The target is a BC1872 family protein from Paenibacillus.

Target sequence: MTQIAEVTKELILGMLPCRELDALVGKYVVEETPEIKWYAVNKEETVIHKDFIFQSEADEWLEFDKEHGPERGLKIVRRELYSKYSEDMFDAWAVEERIVELRLQAKYCESLKRVVVGTGEYVGMFDYIHATPAQRCKAALLAVLDL

Starting minibinder: GVDLFALTLEELKELAISEVTKDDLAEFMMDRSKKYESGEVKSPELKEYYYQLIETAMEKFDEIEALEQ

Predicted complex (target, then binder):
């Protein structure tokens, strides 16, 4: 579990497409209720068995695995699953729809220019039109959080 | 306000920035960019027209920002 004590502009701008960025967007922009799923993982955090709806199902599976296979050091973890806003363009467009609902279009576009300019290049129509899902997520967070 | 979605490219180019807000321009750009990128707009001629609409709106957005300095 990752704790974020403070969401800053620098933190947001440095993020890559990832579950943490999706969670920030889901929490602050879209206000999505995440799905809760339970996973069996190994020491390297590789998912061995996934998508249990209830912890009890995952726990029962783990006990069965321990009884009927080699010891693998597995543990059950709880994950909050948000939409893949930072990786899927359809989900990123839903973020932009939320920005319109919030009446933050101007701030969003100002922020998007700052996010794409981070390369040190002129911000042209190509960079704006082809902004990645992650760049759109960052711009939306900056707009909503007034950063 | 002016309904940007009802304007031709020529009308948009001639629109005075005093008649439009950054929010209206941003909403217009976001809509046209989505249609451009999603493939909803397919013909090369219409894609070029949308690109010019977006470019023109962004120029006006930037002009308003510059005046706010």
């Amino acid at each position: 579990m990752t704790q974020i004590a403070e969401v800053t502009k620098e933190l947001i701008l440095g993020m890559l497409p990832c579950r943490e960025l999706d969670a920030l967007v889901g929490k602050y922009v879209v206000e999505e209720t995440p799905e809760i799923k339970w996973y069996a993982v190994n020491k390297e955090e590789t998912v061995i068995h996934k998508d249990f709806i209830f912890q009890s199902e995952a726990d029962e599976w783990l006990e069965f695995d321990k009884e009927h296979g080699p010891e693998r050091g597995l543990k059950i973890v709880r994950r909050e699953l948000y939409s893949k806003y930072s990786e899927d363009m359809f989900d990123a467009w839903a973020v932009e729809e939320r920005i319109v609902e919030l009446r933050l279009q101007a701030k969003y576009c100002e922020s998007l220019k700052r996010v794409v300019v981070g390369t040190g290049e002129y911000v042209g129509m190509f960079d704006y039109i082809h902004a990645t899902p992650a760049q759109r997520c960052k711009a939306a967070l900056l707009a909503v959080l007034d950063l | 306000g002016v309904d940007l979605f009802a304007l031709t490219l020529e009308e948009l180019k001639e629109l005075a920035i005093s008649e439009v807000t950054k929010d209206d321009l941003a909403e217009f750009m976001m809509d046209r960019s989505k249609k451009y990128e999603s493939g909803e707009v397919k013909s090369p001629e219409l894609k070029e027209y949308y690109y010019q609409l977006i470019e023109t709106a962004m120029e006006k957005f930037d002009e308003i920002e510059a005046l706010e300095q």

All structures and binding outcomes here are computed predictions, not laboratory measurements.

Q: The starting design is the incumbent, the best so far. Its Tyr51 rests on target Met125 and Ile129, and its Phe61 on target Ala106, Cys109 and Glu110. What follows from swapping tyrosine 51 to valine and phenylalanine 61 to leucine?

A: Predicted binding is greatly reduced. Val51 only grazes target Ile129, Leu61 makes no stable contact, and binder Lys22 loses its salt bridge to target Glu110. The smaller side chains probably cannot reach the surfaces the rings covered.

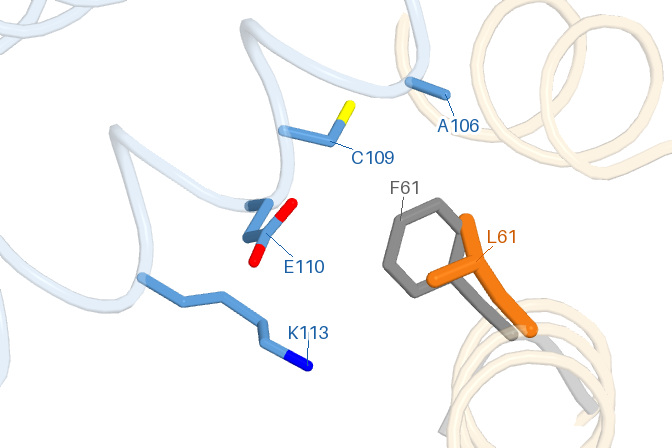
Phenylalanine 61 to leucine (old side chain gray, new orange) beside target Ala106, Cys109 and Glu110 (blue). These views use one predicted model apiece and draw its polar contacts as dashes; a bond that most other predictions lack is treated as absent in the text.

Q: Binder Asp23 hydrogen-bonds to the target's Ala106 backbone, Phe61 covers the patch around target Cys109, and Glu65 pairs with target Lys113 near Glu110. What about aspartate 23 to lysine, phenylalanine 61 to alanine and glutamate 65 to methionine?

A: The predicted effect is strongly negative. The variant cannot be placed reliably, so its contacts are unknown. Losing the ring is one plausible cause.

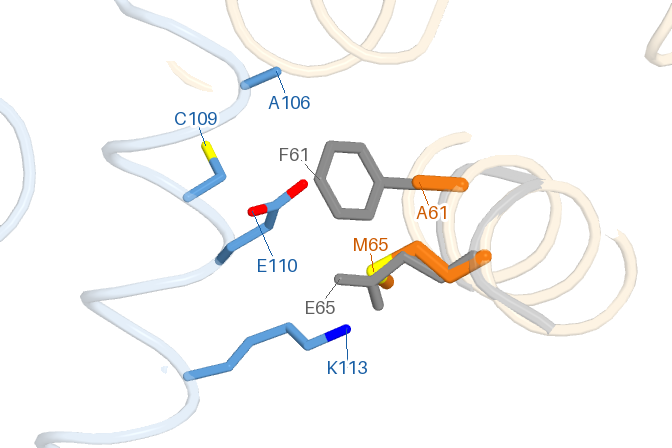
Phenylalanine 61 to alanine and glutamate 65 to methionine, overlaid on the incumbent's pose near target Cys109 and Lys113.

Q: Binder Glu27 skims target Val100 and Gln105, Met30 nestles among target Glu96, Ile99, Gln105, Tyr108 and Cys109, and Lys34 meets target Trp93 and Glu97. How do glutamate 27 to serine, methionine 30 to tryptophan and lysine 34 to tyrosine fare?

A: This variant is predicted to bind far worse, with no dependable pose. Tryptophan may overfill the site around position 30, and tyrosine cannot replace lysine's salt bridge.

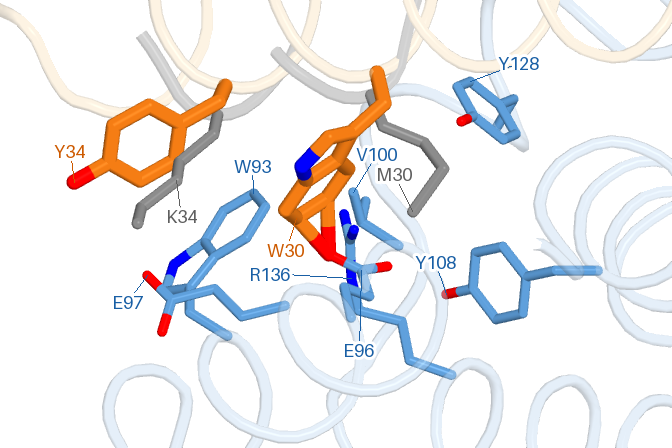
Methionine 30 to tryptophan and lysine 34 to tyrosine, with target Trp93, Glu96, Glu97 and Tyr108.

Q: Binder Glu37 touches target Trp93 and pairs with Arg136, while Tyr51 and Glu55 both lean on target Met125. What comes of glutamate 37 to phenylalanine, tyrosine 51 to valine and glutamate 55 to methionine?

A: The combination is computed to be unfavorable. Phe37 reaches target Trp93, Ile129 and His130 but forfeits the salt bridge. Val51 and Met55 keep target Met125, though Val51 loses target Ile129, which may contribute to the decline.

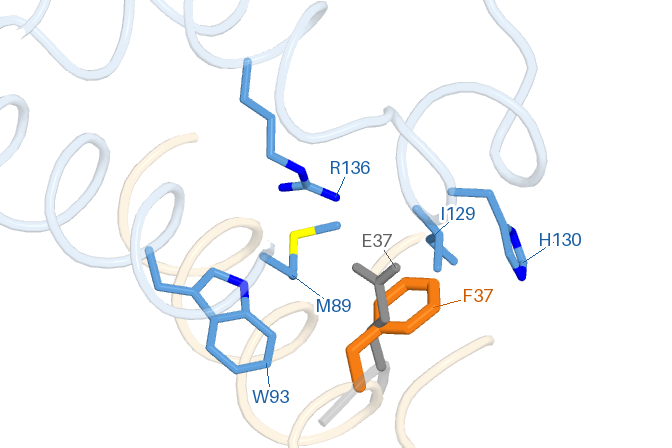
Glutamate 37 to phenylalanine, with target Trp93, Ile129 and His130.

Q: Binder Ala26 sits against target Gln105 and Cys109, and Ser33 hardly reaches target Tyr128 and Ile129. What happens with alanine 26 to glutamine and serine 33 to leucine?

A: Predicted binding is sharply reduced, and no clear pose emerges. Position 26 may lack room for glutamine, although neither swap is tested alone.

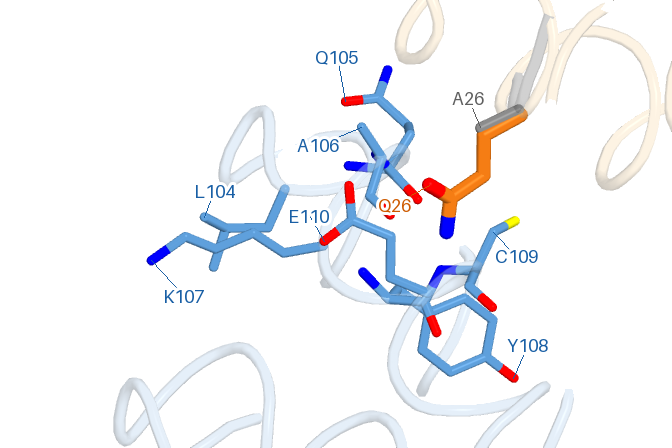
Alanine 26 to glutamine, overlaid on the incumbent's pose near target Gln105 and Cys109.

Q: Binder Met30 fills the site by target Tyr108, Glu37 pairs with target Arg136, and Glu55 touches target Met125. What about methionine 30 to glutamine, glutamate 37 to asparagine and glutamate 55 to alanine?

A: Predicted binding is essentially unchanged, so the incumbent stays. Gln30 and Asn37 hydrogen-bond to the backbones of target Glu96 and Ile129, respectively, while Ala55 makes little contact. The new bonds may offset the lost packing and salt bridge.

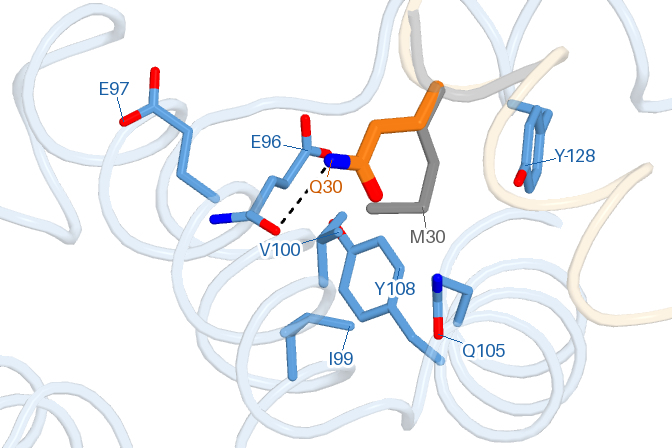
Methionine 30 to glutamine, with target Glu96, Gln105 and Tyr108.

Q: With binder Glu55 on target Met125 and Phe61 on target Ala106, Cys109 and Glu110, what do glutamate 55 to glutamine and phenylalanine 61 to valine do?

A: The predicted effect is negative. Gln55 keeps its contact, but Val61 has no lasting one, and binder Lys22 again loses its salt bridge. The missing ring is the likelier cause.

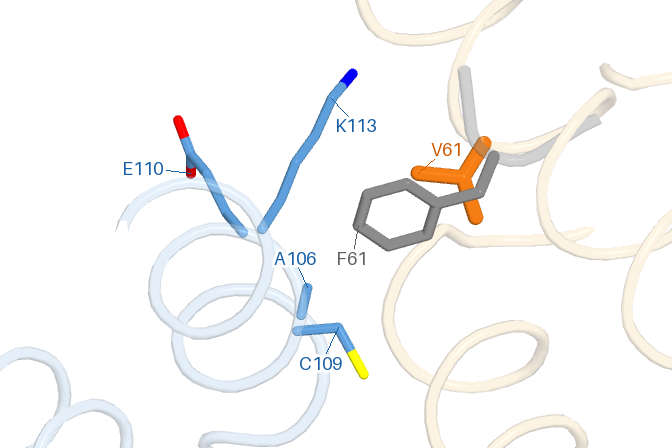
Phenylalanine 61 to valine, with target Ala106, Cys109 and Glu110.

Q: Binder Ser33 grazes target Tyr128 and Ile129, Glu37 pairs with target Arg136, and Glu65 lies near target Lys113 and Glu110. How do serine 33 to arginine, glutamate 37 to leucine and glutamate 65 to leucine fare?

A: The variant is predicted to bind better and becomes the incumbent. Arg33 forms a salt bridge with target Glu96 and hydrogen bonds to the target's Tyr128 and Ile129 backbones, despite nearby target Arg136. Leu37 covers target Trp93, Ile129 and His130, and Leu65 meets target Glu110. Added contact and relief of repulsion at position 65 may both help, but no swap is isolated.

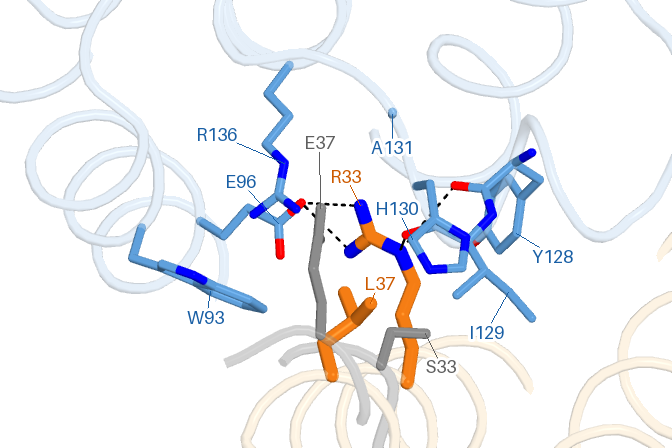
Serine 33 to arginine and glutamate 37 to leucine, with target Trp93, Glu96, Tyr128 and Ile129.

Q: Binder Glu27 brushes target Gln105, Lys34 lies on target Trp93 and pairs with Glu97, and Tyr36 rests on target Ile129. What follows from glutamate 27 to histidine, lysine 34 to histidine and tyrosine 36 to glutamine?

A: These swaps are computed to be highly unfavorable. His27 stays peripheral, His34 trades lysine's partners for a hydrogen bond to target Glu96, and Gln36 scarcely reaches target Ile129. The lost salt bridge and packing probably outweigh the new bond.

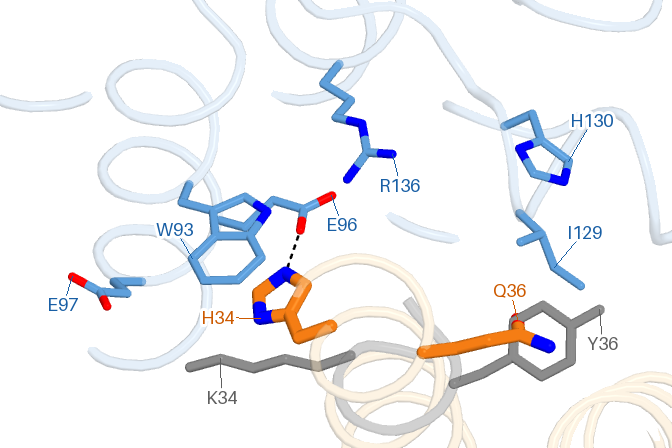
Lysine 34 to histidine and tyrosine 36 to glutamine, with target Trp93, Glu97 and Ile129.

Q: Binder Ala26 and Phe61 both touch target Ala106 and Cys109. What about alanine 26 to tyrosine and phenylalanine 61 to tyrosine?

A: Predicted binding is much reduced, leaving the pose uncertain. Crowding at position 26 is plausible, and the hydroxyl added at 61 cannot be judged separately.

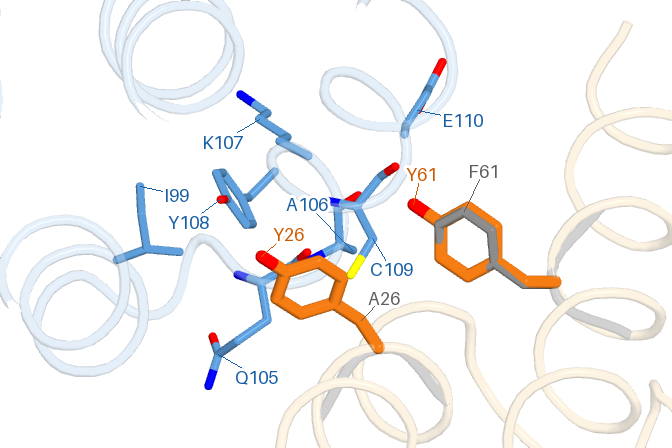
Alanine 26 to tyrosine and phenylalanine 61 to tyrosine, overlaid on the incumbent's pose near target Ala106 and Cys109.

Q: Binder Arg33 bonds to target Glu96, Tyr128 and Ile129, while Phe61 and Leu65 share target Glu110. What comes of arginine 33 to phenylalanine, phenylalanine 61 to leucine and leucine 65 to isoleucine?

A: The predicted effect is severely negative, with no trustworthy placement. Losing arginine's polar bonds, the ring at 61, or both could be responsible.

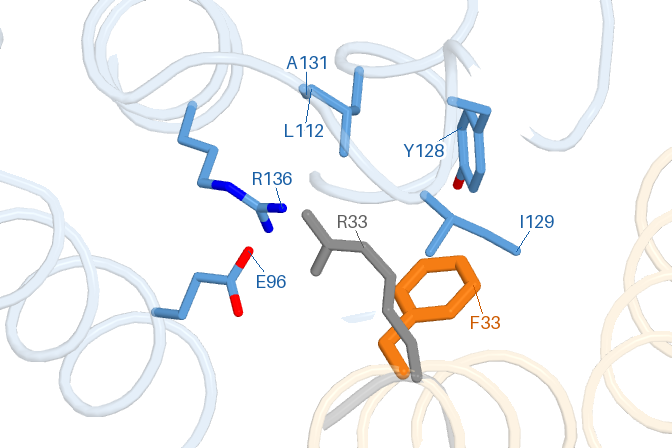
Arginine 33 to phenylalanine, with target Glu96, Tyr128 and Ile129.

Q: Binder Asp23 now only skims target Ala106, Tyr51 touches target Met125 and Ile129, and Leu65 meets target Glu110. What do aspartate 23 to isoleucine, tyrosine 51 to phenylalanine and leucine 65 to lysine do?

A: The predicted effect is about neutral, and the swaps are not kept. Ile23 contacts target Gln105, Lys65 retains target Glu110, and Phe51 adds target Phe126 to tyrosine's partners. The hydroxyl at 51 thus appears dispensable.

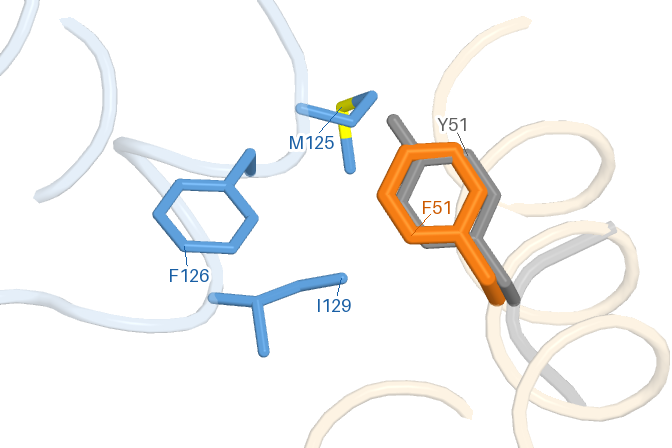
Tyrosine 51 to phenylalanine, with target Met125, Phe126 and Ile129.

Q: Binder Met30 touches target Glu96, Gln105, Tyr108 and Cys109, and Met58 touches target Met125 and Tyr128. What happens with methionine 30 to isoleucine and methionine 58 to glutamate?

A: Predicted binding is improved, making this variant the incumbent. Ile30 keeps the same partners, while Glu58 keeps only target Met125. Binder Lys22 regains its salt bridge and Asp23 gains a backbone hydrogen bond with target Gln105, but Arg33 loses target Glu96 and Tyr128. These mixed changes do not clearly explain the gain.

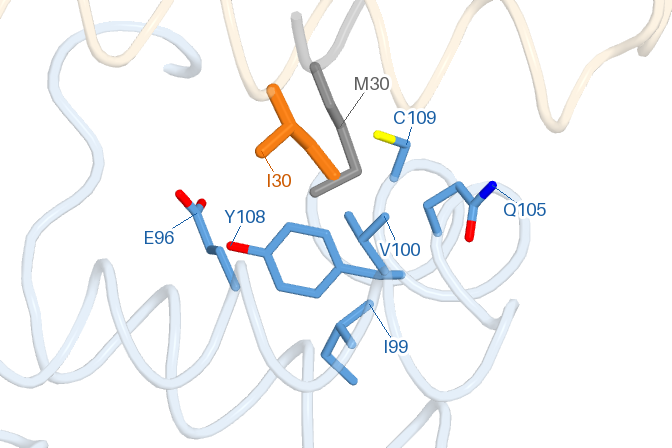
Methionine 30 to isoleucine, with target Glu96, Gln105, Tyr108 and Cys109.

Q: Binder Ile30 occupies the site by target Tyr108, Ser38 touches target Trp93, and Glu55 touches target Met125. How do isoleucine 30 to histidine, serine 38 to methionine and glutamate 55 to phenylalanine fare?

A: The variant is predicted to bind much worse and finds no reliable pose. Like tryptophan earlier, histidine may be a poor shape for position 30, though the other swaps could contribute.

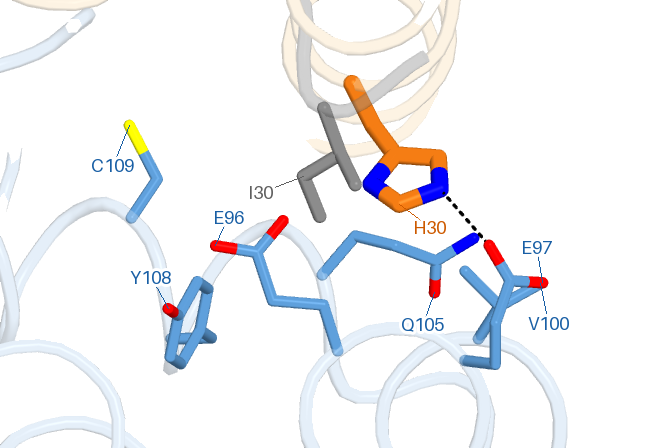
Isoleucine 30 to histidine, with target Glu96, Gln105 and Tyr108.

Q: With binder Ala26 against target Gln105 and Cys109, and Ser38 against target Trp93, what about alanine 26 to tyrosine and serine 38 to methionine?

A: The pair is computed to be very unfavorable, and its placement is unresolved. Tyrosine probably crowds the target helix, but Met38 cannot be cleared of blame.

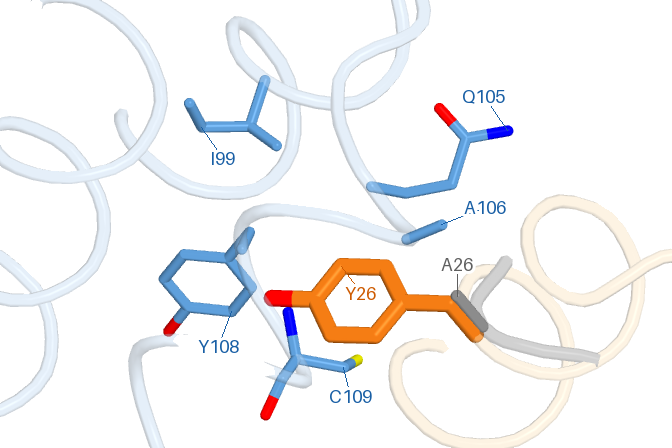
Alanine 26 to tyrosine, overlaid on the incumbent's pose near target Gln105 and Cys109.

Q: Binder Ala26 meets target Gln105 and Cys109, and Leu37 lies on target Trp93 and His130. What follows from alanine 26 to isoleucine and leucine 37 to histidine?

A: Predicted binding is drastically reduced, without a credible pose. Bulk at 26 is again the suspect, perhaps compounded by poorer nonpolar packing at 37.

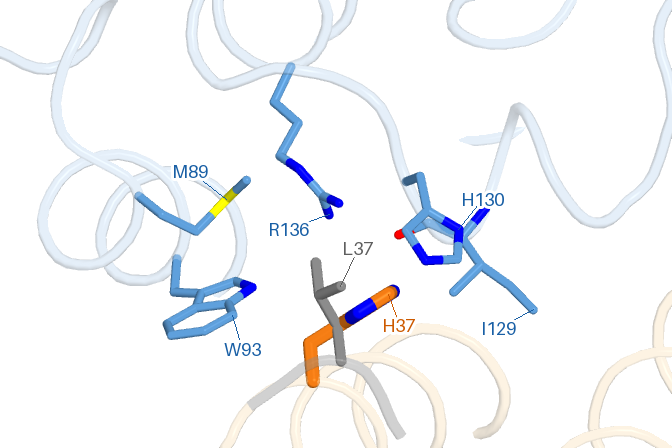
Leucine 37 to histidine, overlaid on the incumbent's pose near target Trp93 and His130.

The best design overall carries Ile30, Arg33, Leu37, Glu58 and Leu65, and is predicted to bind far better than the start.

Final sequence: GVDLFALTLEELKELAISEVTKDDLAEFMIDRRKKYLSGEVKSPELKEYYYQLIETAEEKFDEILALEQ

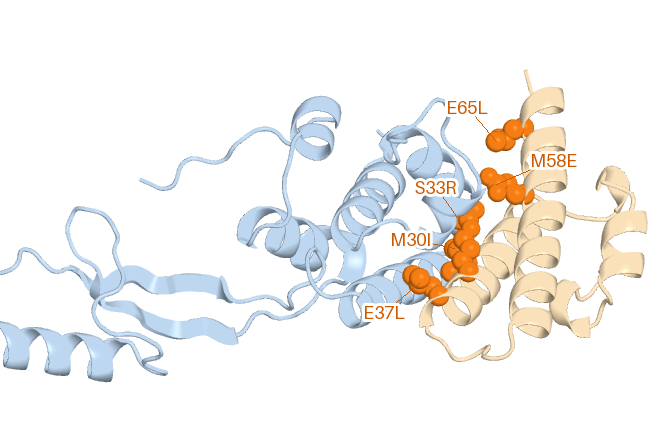
The final complex, with the target pale blue, the binder pale orange and the changed side chains as orange spheres.

The predictions favor an interface carried by the binder's second and third helices. On the second, they favor a small residue at 26 against target Gln105 and Cys109, isoleucine at 30 by target Tyr108, Arg33 and Tyr36 on target Ile129, and Lys34 and Leu37 on target Trp93. On the third, they favor an aromatic ring at 51 over target Met125 and Ile129, and phenylalanine at 61 over target Ala106, Cys109 and Glu110. Binder Lys22 and Asp62 complement the charges of target Glu110 and Lys113, while position 65 appears to accept leucine or lysine.

The predictions argue against enlarging Ala26, putting a ring at 30, or trading the rings at 51 and 61 for smaller aliphatic side chains. Because every variant combines swaps, these recurring patterns are firmer guides than any single result.